# Fitting a helical minibinder to a MoaF-like domain

A phenylalanine sits on a strand of the target, offering its ring beside an isoleucine, with charged side chains and loop backbone close by. This site belongs to a MoaF-like domain-containing protein from Conidiobolus coronatus, and a 66-residue minibinder meets it with two helices.

Target sequence: MKYFLTILFATIFGLSTTVSARLTTNPLIGKTLKFSYPKEGYEYISKYLNETHLEWKILKTPDNQPVRTGTEAYTFRKIAKNIYFISWSEANGTDVIHIIDMNESKIFAHITFKDEQNPDGRRKKLNREGFVIDQT

Starting binder: SRRERRLAKLEEAAELNAAGEFSEEVRAAFREYKRVVQDDDASDEEFEAAGDEFKRLVKEEEARNQ

A model of the two together, with the target as the first chain:
Amino acid sequence: MKYFLTILFATIFGLSTTVSARLTTNPLIGKTLKFSYPKEGYEYISKYLNETHLEWKILKTPDNQPVRTGTEAYTFRKIAKNIYFISWSEANGTDVIHIIDMNESKIFAHITFKDEQNPDGRRKKLNREGFVIDQT
Amino acid sequence: SRRERRLAKLEEAAELNAAGEFSEEVRAAFREYKRVVQDDDASDEEFEAAGDEFKRLVKEEEARNQ
């Protein structure tokens, strides 16, 4: 008489054990990026400290404004190969979105803030375009 | 330093590349220049050749678009 041992082989095939937490790694972490906006005359650096926080510093302004720095909680998303979405809200009510194209070394910034003349109305917004260099 | 000088040249190239709506040929030359700048083992000849090729292609395309 033959004893049959039921071989359980279907449960491993492409199911719960293959569900890996393959989160999109943030390749900007540990980098220092220099952003330049030639039309506006601004230069900034950002250091992506970890998965949750970045530090920024103004390097140049068009009208000799004080040098400022900040630490921000940011959201990251890879939207294509070497193209990243970064967003954060600043304590002063400014909201920032960056699209960073590391293939072409381009930066697009969408910035919104309170309209001081119409504080209950639509927010003010601006778009900046420029270039980005990895200075790490 | 050599690295700082090469990064400064890449920054100039990045400004040119960002200022225009350049063809894929120019964009590919920019990406190659960036690759060479980021290659610590790239010779001075390789660095200069890649930079010169990018600049040449930019000038040609700007002339065509006038």

Every structure here is a computer model, and every effect on binding is predicted from those models rather than measured.

At the start, binder helix 1 lies across target F131 and I133, while helix 2 meets the target's M102 to S105 stretch. Each candidate adds mutations to the baseline, meaning the best design so far, and replaces it only if predicted to bind better. Mutations always refer to the binder.

## The target's F131 patch and E104 loop

Problem: Binder A18, in helix 1, rests against target K106. What does A18F do to target engagement?

Solution: It probably strengthens it. The ring trades that contact for target P38, E129, G130 and F131, and likely buries surface that a methyl group cannot reach. Although binder N17 loses a hydrogen bond to the target backbone, A18F joins the baseline.

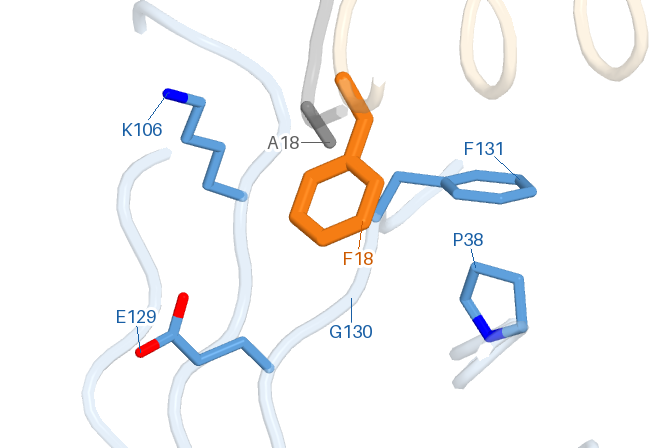
A18F, with the old side chain in gray, the new one in orange, and target P38, K106, E129, G130 and F131 in blue. Each close-up shows one of several predicted models, with close polar atoms joined by dashes; the text goes by what most predictions agree on, which may be fewer bonds.

Problem: Binder A14 touches target F131 and I133, and binder R31, in helix 2, forms a salt bridge with target E104. What's the verdict on A14G/R31Y?

Solution: Unfavourable, with far weaker binding predicted and no reliable bound arrangement. Glycine removes a packing methyl and tends to loosen helices, while tyrosine removes a charge. Either could be responsible.

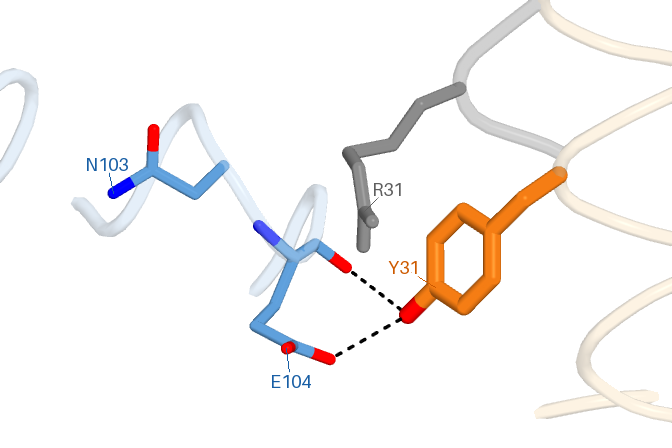
The R31Y mutation beside target N103 and E104.

Problem: Binder R27, in helix 2, also pairs with target E104. Is R27H worth synthesizing for tighter binding?

Solution: No, it probably binds far worse. The model cannot place the binder with confidence. Histidine is shorter and mostly uncharged, so it presumably cannot maintain the salt bridge.

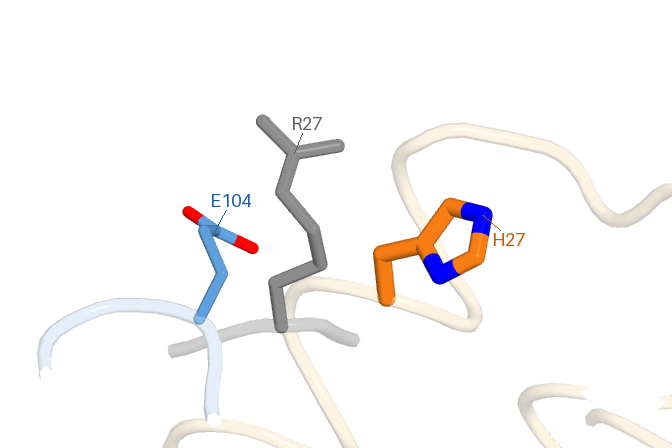
R27H beside target E104.

## The target's tail and the neighbouring patch

Problem: Binder L7, in helix 1, only grazes target I133 and D134. Is L7N worse at binding than the baseline?

Solution: Yes, it is predicted to be worse. Asparagine brushes target Q135, and binder K34 gains a backbone hydrogen bond to target N103, but binder R3 loses its bonds to target Q135 and T136. Leucine may help position the target's C-terminal tail.

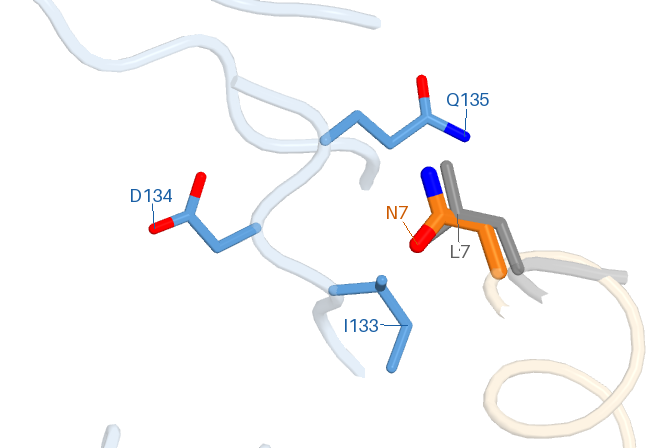
L7N near target I133, D134 and Q135.

Problem: Binder F18 covers target P38, E129, G130 and F131. How does F18Q affect engagement?

Solution: It probably weakens it greatly, and no convincing complex emerges. A flexible, polar amide seems a poor substitute for a ring against proline and phenylalanine.

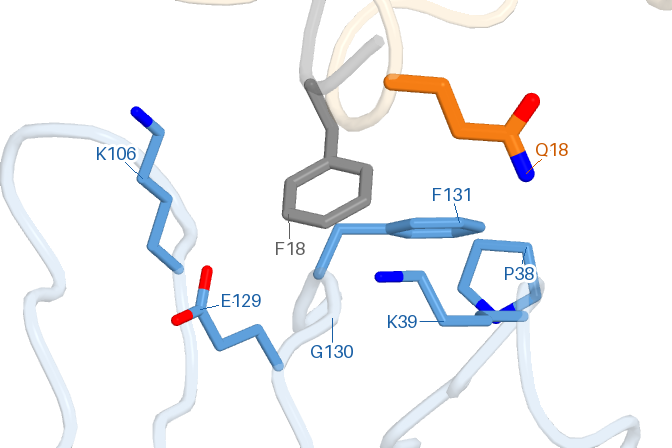
F18Q overlaid on the baseline pose, near target P38, E129, G130 and F131.

Problem: Binder Q38, in helix 2, scarcely reaches target D134. What's the verdict on Q38Y?

Solution: Favourable: predicted binding improves. Tyrosine lies against target D134 and hydrogen-bonds to its backbone, while binder K34 regains its bond to target N103. A rigid ring with a polar tip plausibly suits this strand end by offering both packing and hydrogen bonding. Q38Y is carried forward alongside A18F.

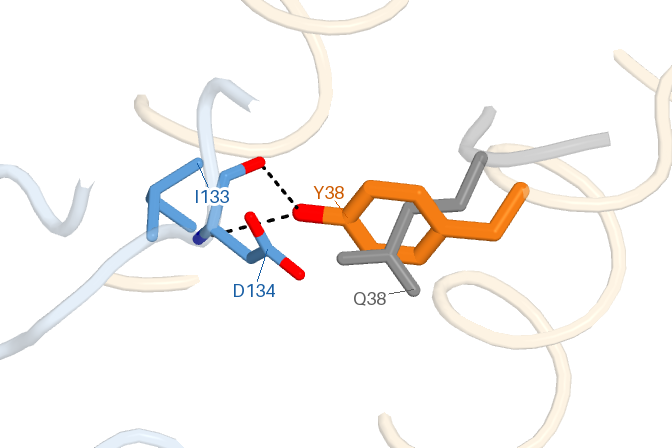
Q38Y beside target I133 and D134.

## Across the two binding helices

Problem: Binder K34, in helix 2, hydrogen-bonds to target S105 and the backbone of target M102 and N103. Is K34R worth making for tighter binding?

Solution: Probably not; computed binding looks unchanged, so lysine stays. Arginine reaches the same partners, suggesting that either long, positive hydrogen-bond donor serves this loop.

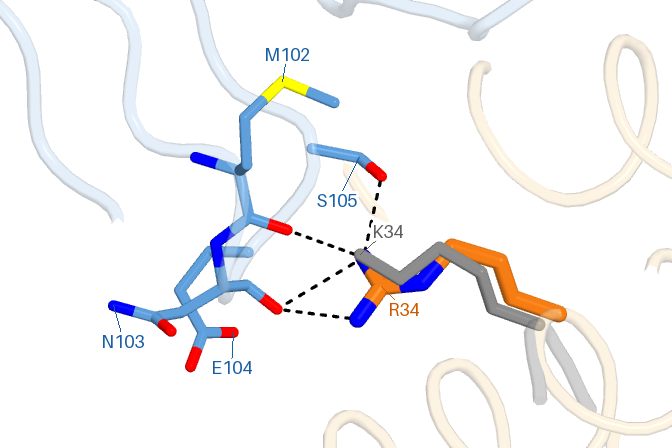
K34R beside target M102, N103, E104 and S105.

Problem: Binder L10, in helix 1, leans on target I133, and binder R31 pairs with target E104. Does L10F/R31N bind worse than the baseline?

Solution: Yes, weaker binding is expected. Phenylalanine keeps the contact with target I133, but asparagine only skims target N103, and binder E11 stops packing against target K34. The missing salt bridge to target E104 is a plausible cause, though neither mutation is tested alone.

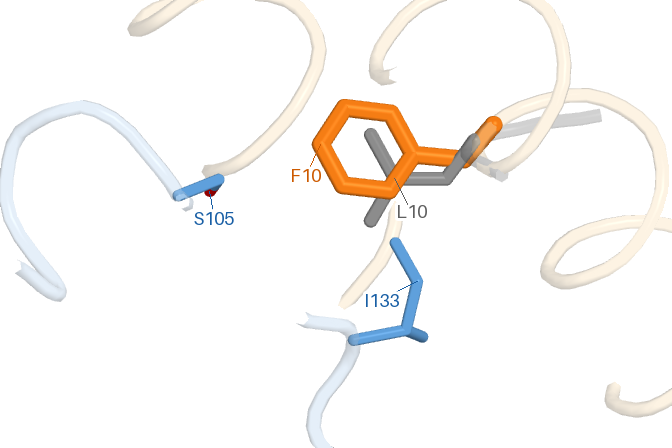
L10F beside target S105 and I133.

Problem: Binder F18 still lies on target P38 and E129 to F131. What consequence would you predict for F18N?

Solution: Probably much weaker engagement. The binder shifts, and asparagine retains only the contact with target F131. As with glutamine, an amide appears unable to supply the nonpolar surface this patch prefers.

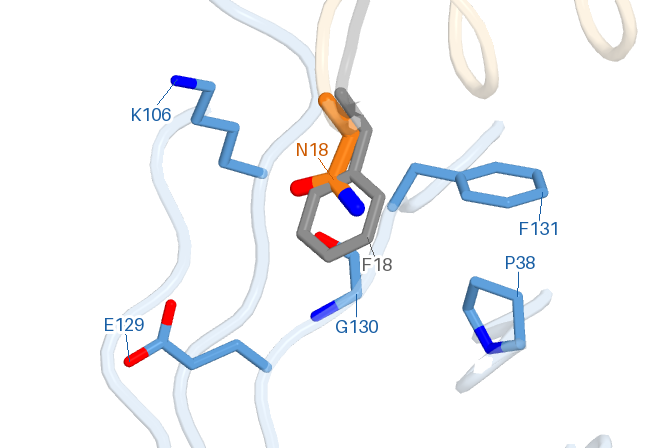
F18N among target P38, K106, E129, G130 and F131.

Problem: Binder E15, within helix 1, lies against target F131. What's the verdict on E15P?

Solution: Unfavourable, with a large predicted loss of binding. No dependable pose is found. Proline lacks the backbone hydrogen a helix needs, so it may distort the segment facing target F131.

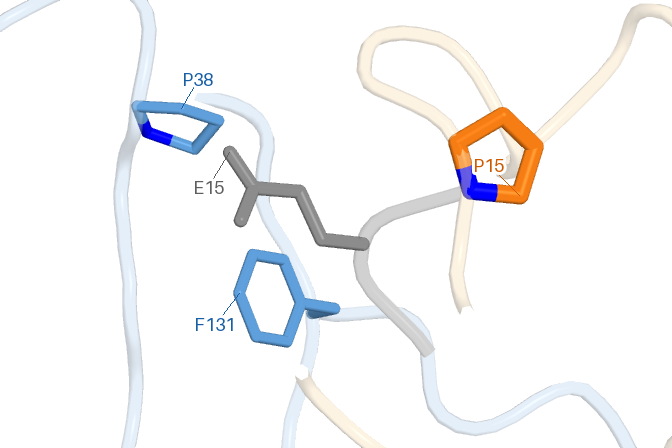
E15P overlaid on the baseline pose, near target P38 and F131.

Problem: Binder A8, in helix 1, has no lasting target contact, while binder Y38 packs and hydrogen-bonds at target D134. Is A8E/Y38H worth synthesizing for a tighter grip?

Solution: No, it is expected to bind far worse, and its placement is uncertain. Histidine may be too short to replace tyrosine, but the added negative charge could also matter.

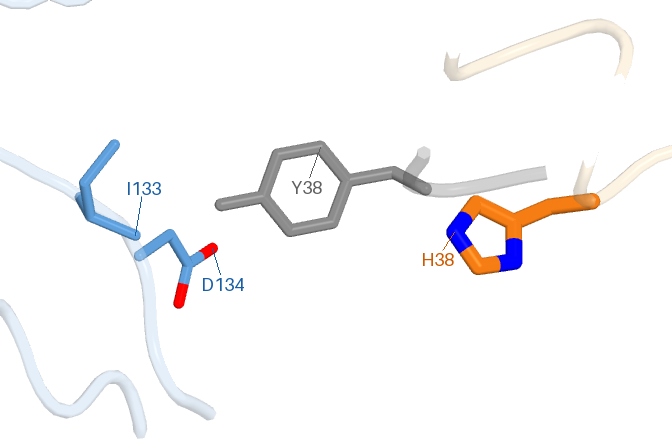
Y38H overlaid on the baseline pose, near target I133 and D134.

Problem: In helix 1, binder A14 sits on target F131, and binder N17 lightly touches target E104. Is A14Q/N17G a poorer binder than the baseline?

Solution: Yes, far poorer by prediction, with no trustworthy docking. Glutamine may crowd a space suited to alanine, or glycine may destabilize the helix; this pair cannot separate the two.

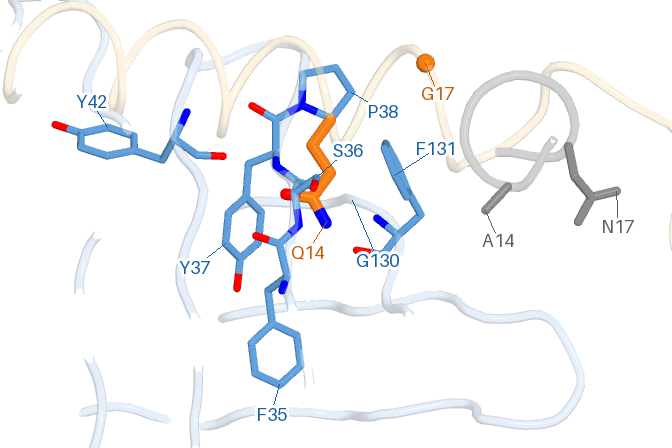
A14Q/N17G overlaid on the baseline pose, near target S36, Y37, P38 and F131.

## The binder's loops and helix faces

Problem: Binder S43 lies in a loop and makes no consistent contact with the target. What does S43T do to engagement?

Solution: Probably nothing: modelled binding is about the same. Threonine finds no steady partner either, as might be expected for a conservative change outside the interface. The baseline keeps serine.

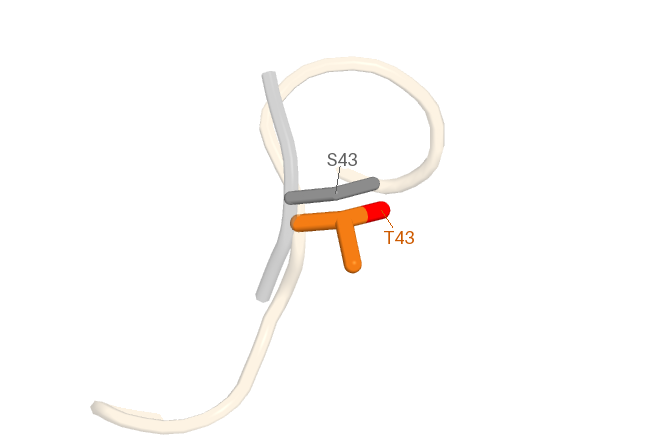
S43T, with no target residue close enough to draw.

Problem: Binder E15 offers its flexible side chain to target F131. What's the verdict on E15W?

Solution: Unfavourable, with much weaker binding expected. The model settles on no clear complex. An aromatic partner for target F131 sounds attractive, but tryptophan may be too bulky to fit near binder F18.

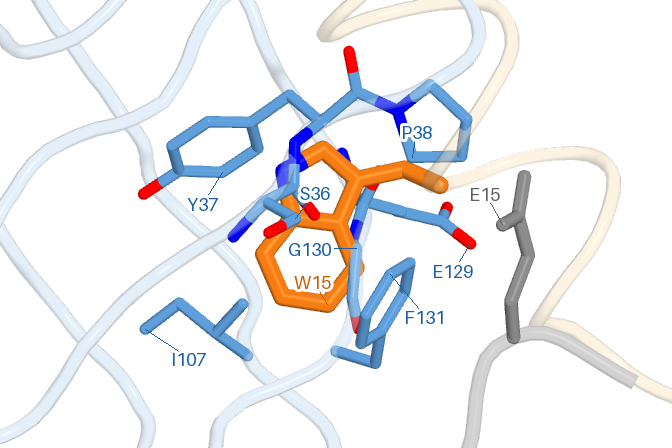
E15W overlaid on the baseline pose, near target S36, P38 and F131.

Problem: Binder K34 donates hydrogen bonds to target M102, N103 and S105. Would K34A be worth making to tighten binding?

Solution: No, predicted binding falls steeply, and the pose becomes unreliable. A methyl group cannot make the bonds that lysine and arginine share, which suggests that they anchor helix 2.

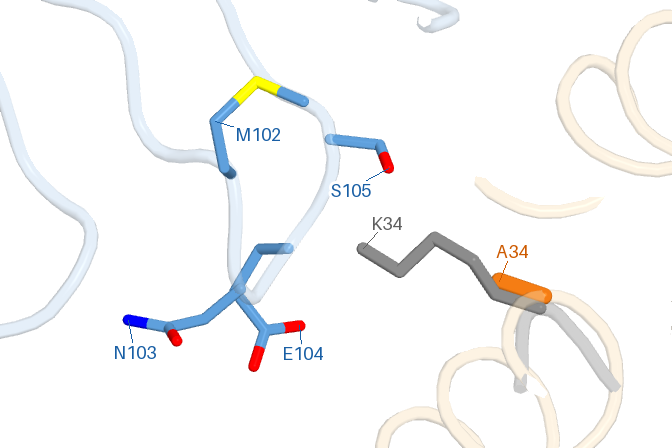
K34A overlaid on the baseline pose, near target M102, N103 and S105.

Problem: Binder L7 now makes glancing contact with target I133, D134 and Q135. Is L7F worse at binding than the baseline?

Solution: Yes, it is computed to be far worse, with no well-defined binding position. Such light contacts do not explain so large a loss. Since asparagine also does poorly, both leucine's shape and its nonpolar character may matter.

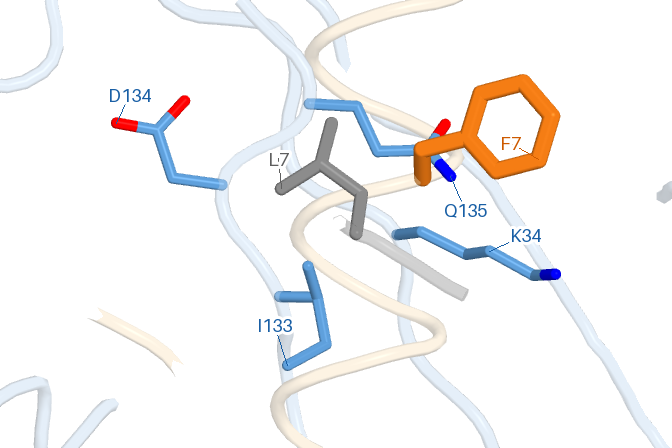
L7F overlaid on the baseline pose, near target K34, I133, D134 and Q135.

Problem: Binder E15 contacts target F131, and binder N17 just reaches target E104. How does E15R/N17R change engagement?

Solution: It probably strengthens it. Binder R15 keeps the packing and adds a salt bridge to target E43, while binder R17 only brushes target E104. Binder F18 exchanges target P38 and E129 for S105 and K106.

Arginine may suit position 15 because it favours helices, unlike proline, and is flexible, unlike tryptophan, while bringing a complementary charge. Neither mutation is isolated, so the credit stays with the pair, and both enter the baseline.

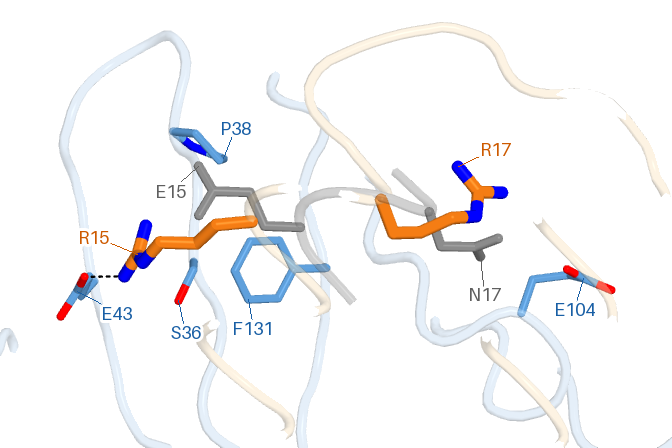
E15R/N17R among target S36, P38, E43, E104 and F131.

Problem: Binder A19, in the loop after helix 1, has no regular target partner. What's the verdict on A19N?

Solution: Unfavourable, with far weaker predicted binding. Asparagine grazes target K39 and the binder moves. Binder E11 gains contacts with target I133 and Q135, but binder R15 leaves target F131 and binder R3 loses its bond to target T136. Altering this loop may disturb how helix 1 sits.

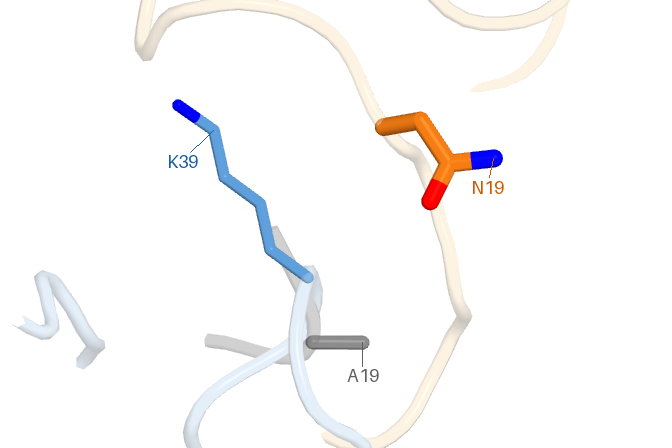
A19N near target K39, with the baseline binder overlaid on the new pose.

## The whole interface

The best design carries E15R/N17R/A18F/Q38Y. It is predicted to bind far better than the starting binder, with a confidently modelled interface.

Final binder: SRRERRLAKLEEAARLRFAGEFSEEVRAAFREYKRVVYDDDASDEEFEAAGDEFKRLVKEEEARNQ

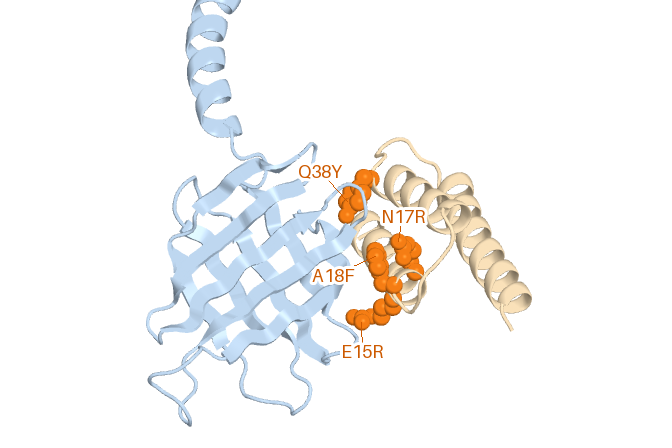
The final complex, with the target in pale blue, the binder in pale orange, and side chains that differ from the start as orange spheres.

Around target F131 and I133, the predictions favour nonpolar packing from helix 1: an aromatic ring at binder position 18, supported by L10 and a small A14. They also favour arginines at binder positions 15 and 17, tested only together, with R15 reaching target E43. Binder E11 pairs with target K34, and binder R3 holds the backbone of target T136.

From helix 2, the predictions favour a long, positive donor at position 34, lysine or arginine, for target M102, N103 and S105. They also favour tyrosine at binder position 38 for target D134. The binder's arginines near target E104 look worth keeping: R31 forms the final salt bridge, and replacing R27 with histidine is costly in the model.

The predictions argue against amides at binder position 18, proline or tryptophan at 15, and alanine at 34. Glycine in helix 1 also looks risky, although it appears only in paired mutations. Even residues with little or no contact deserve care, since predicted binding suffers with each replacement tried for binder L7 and A19.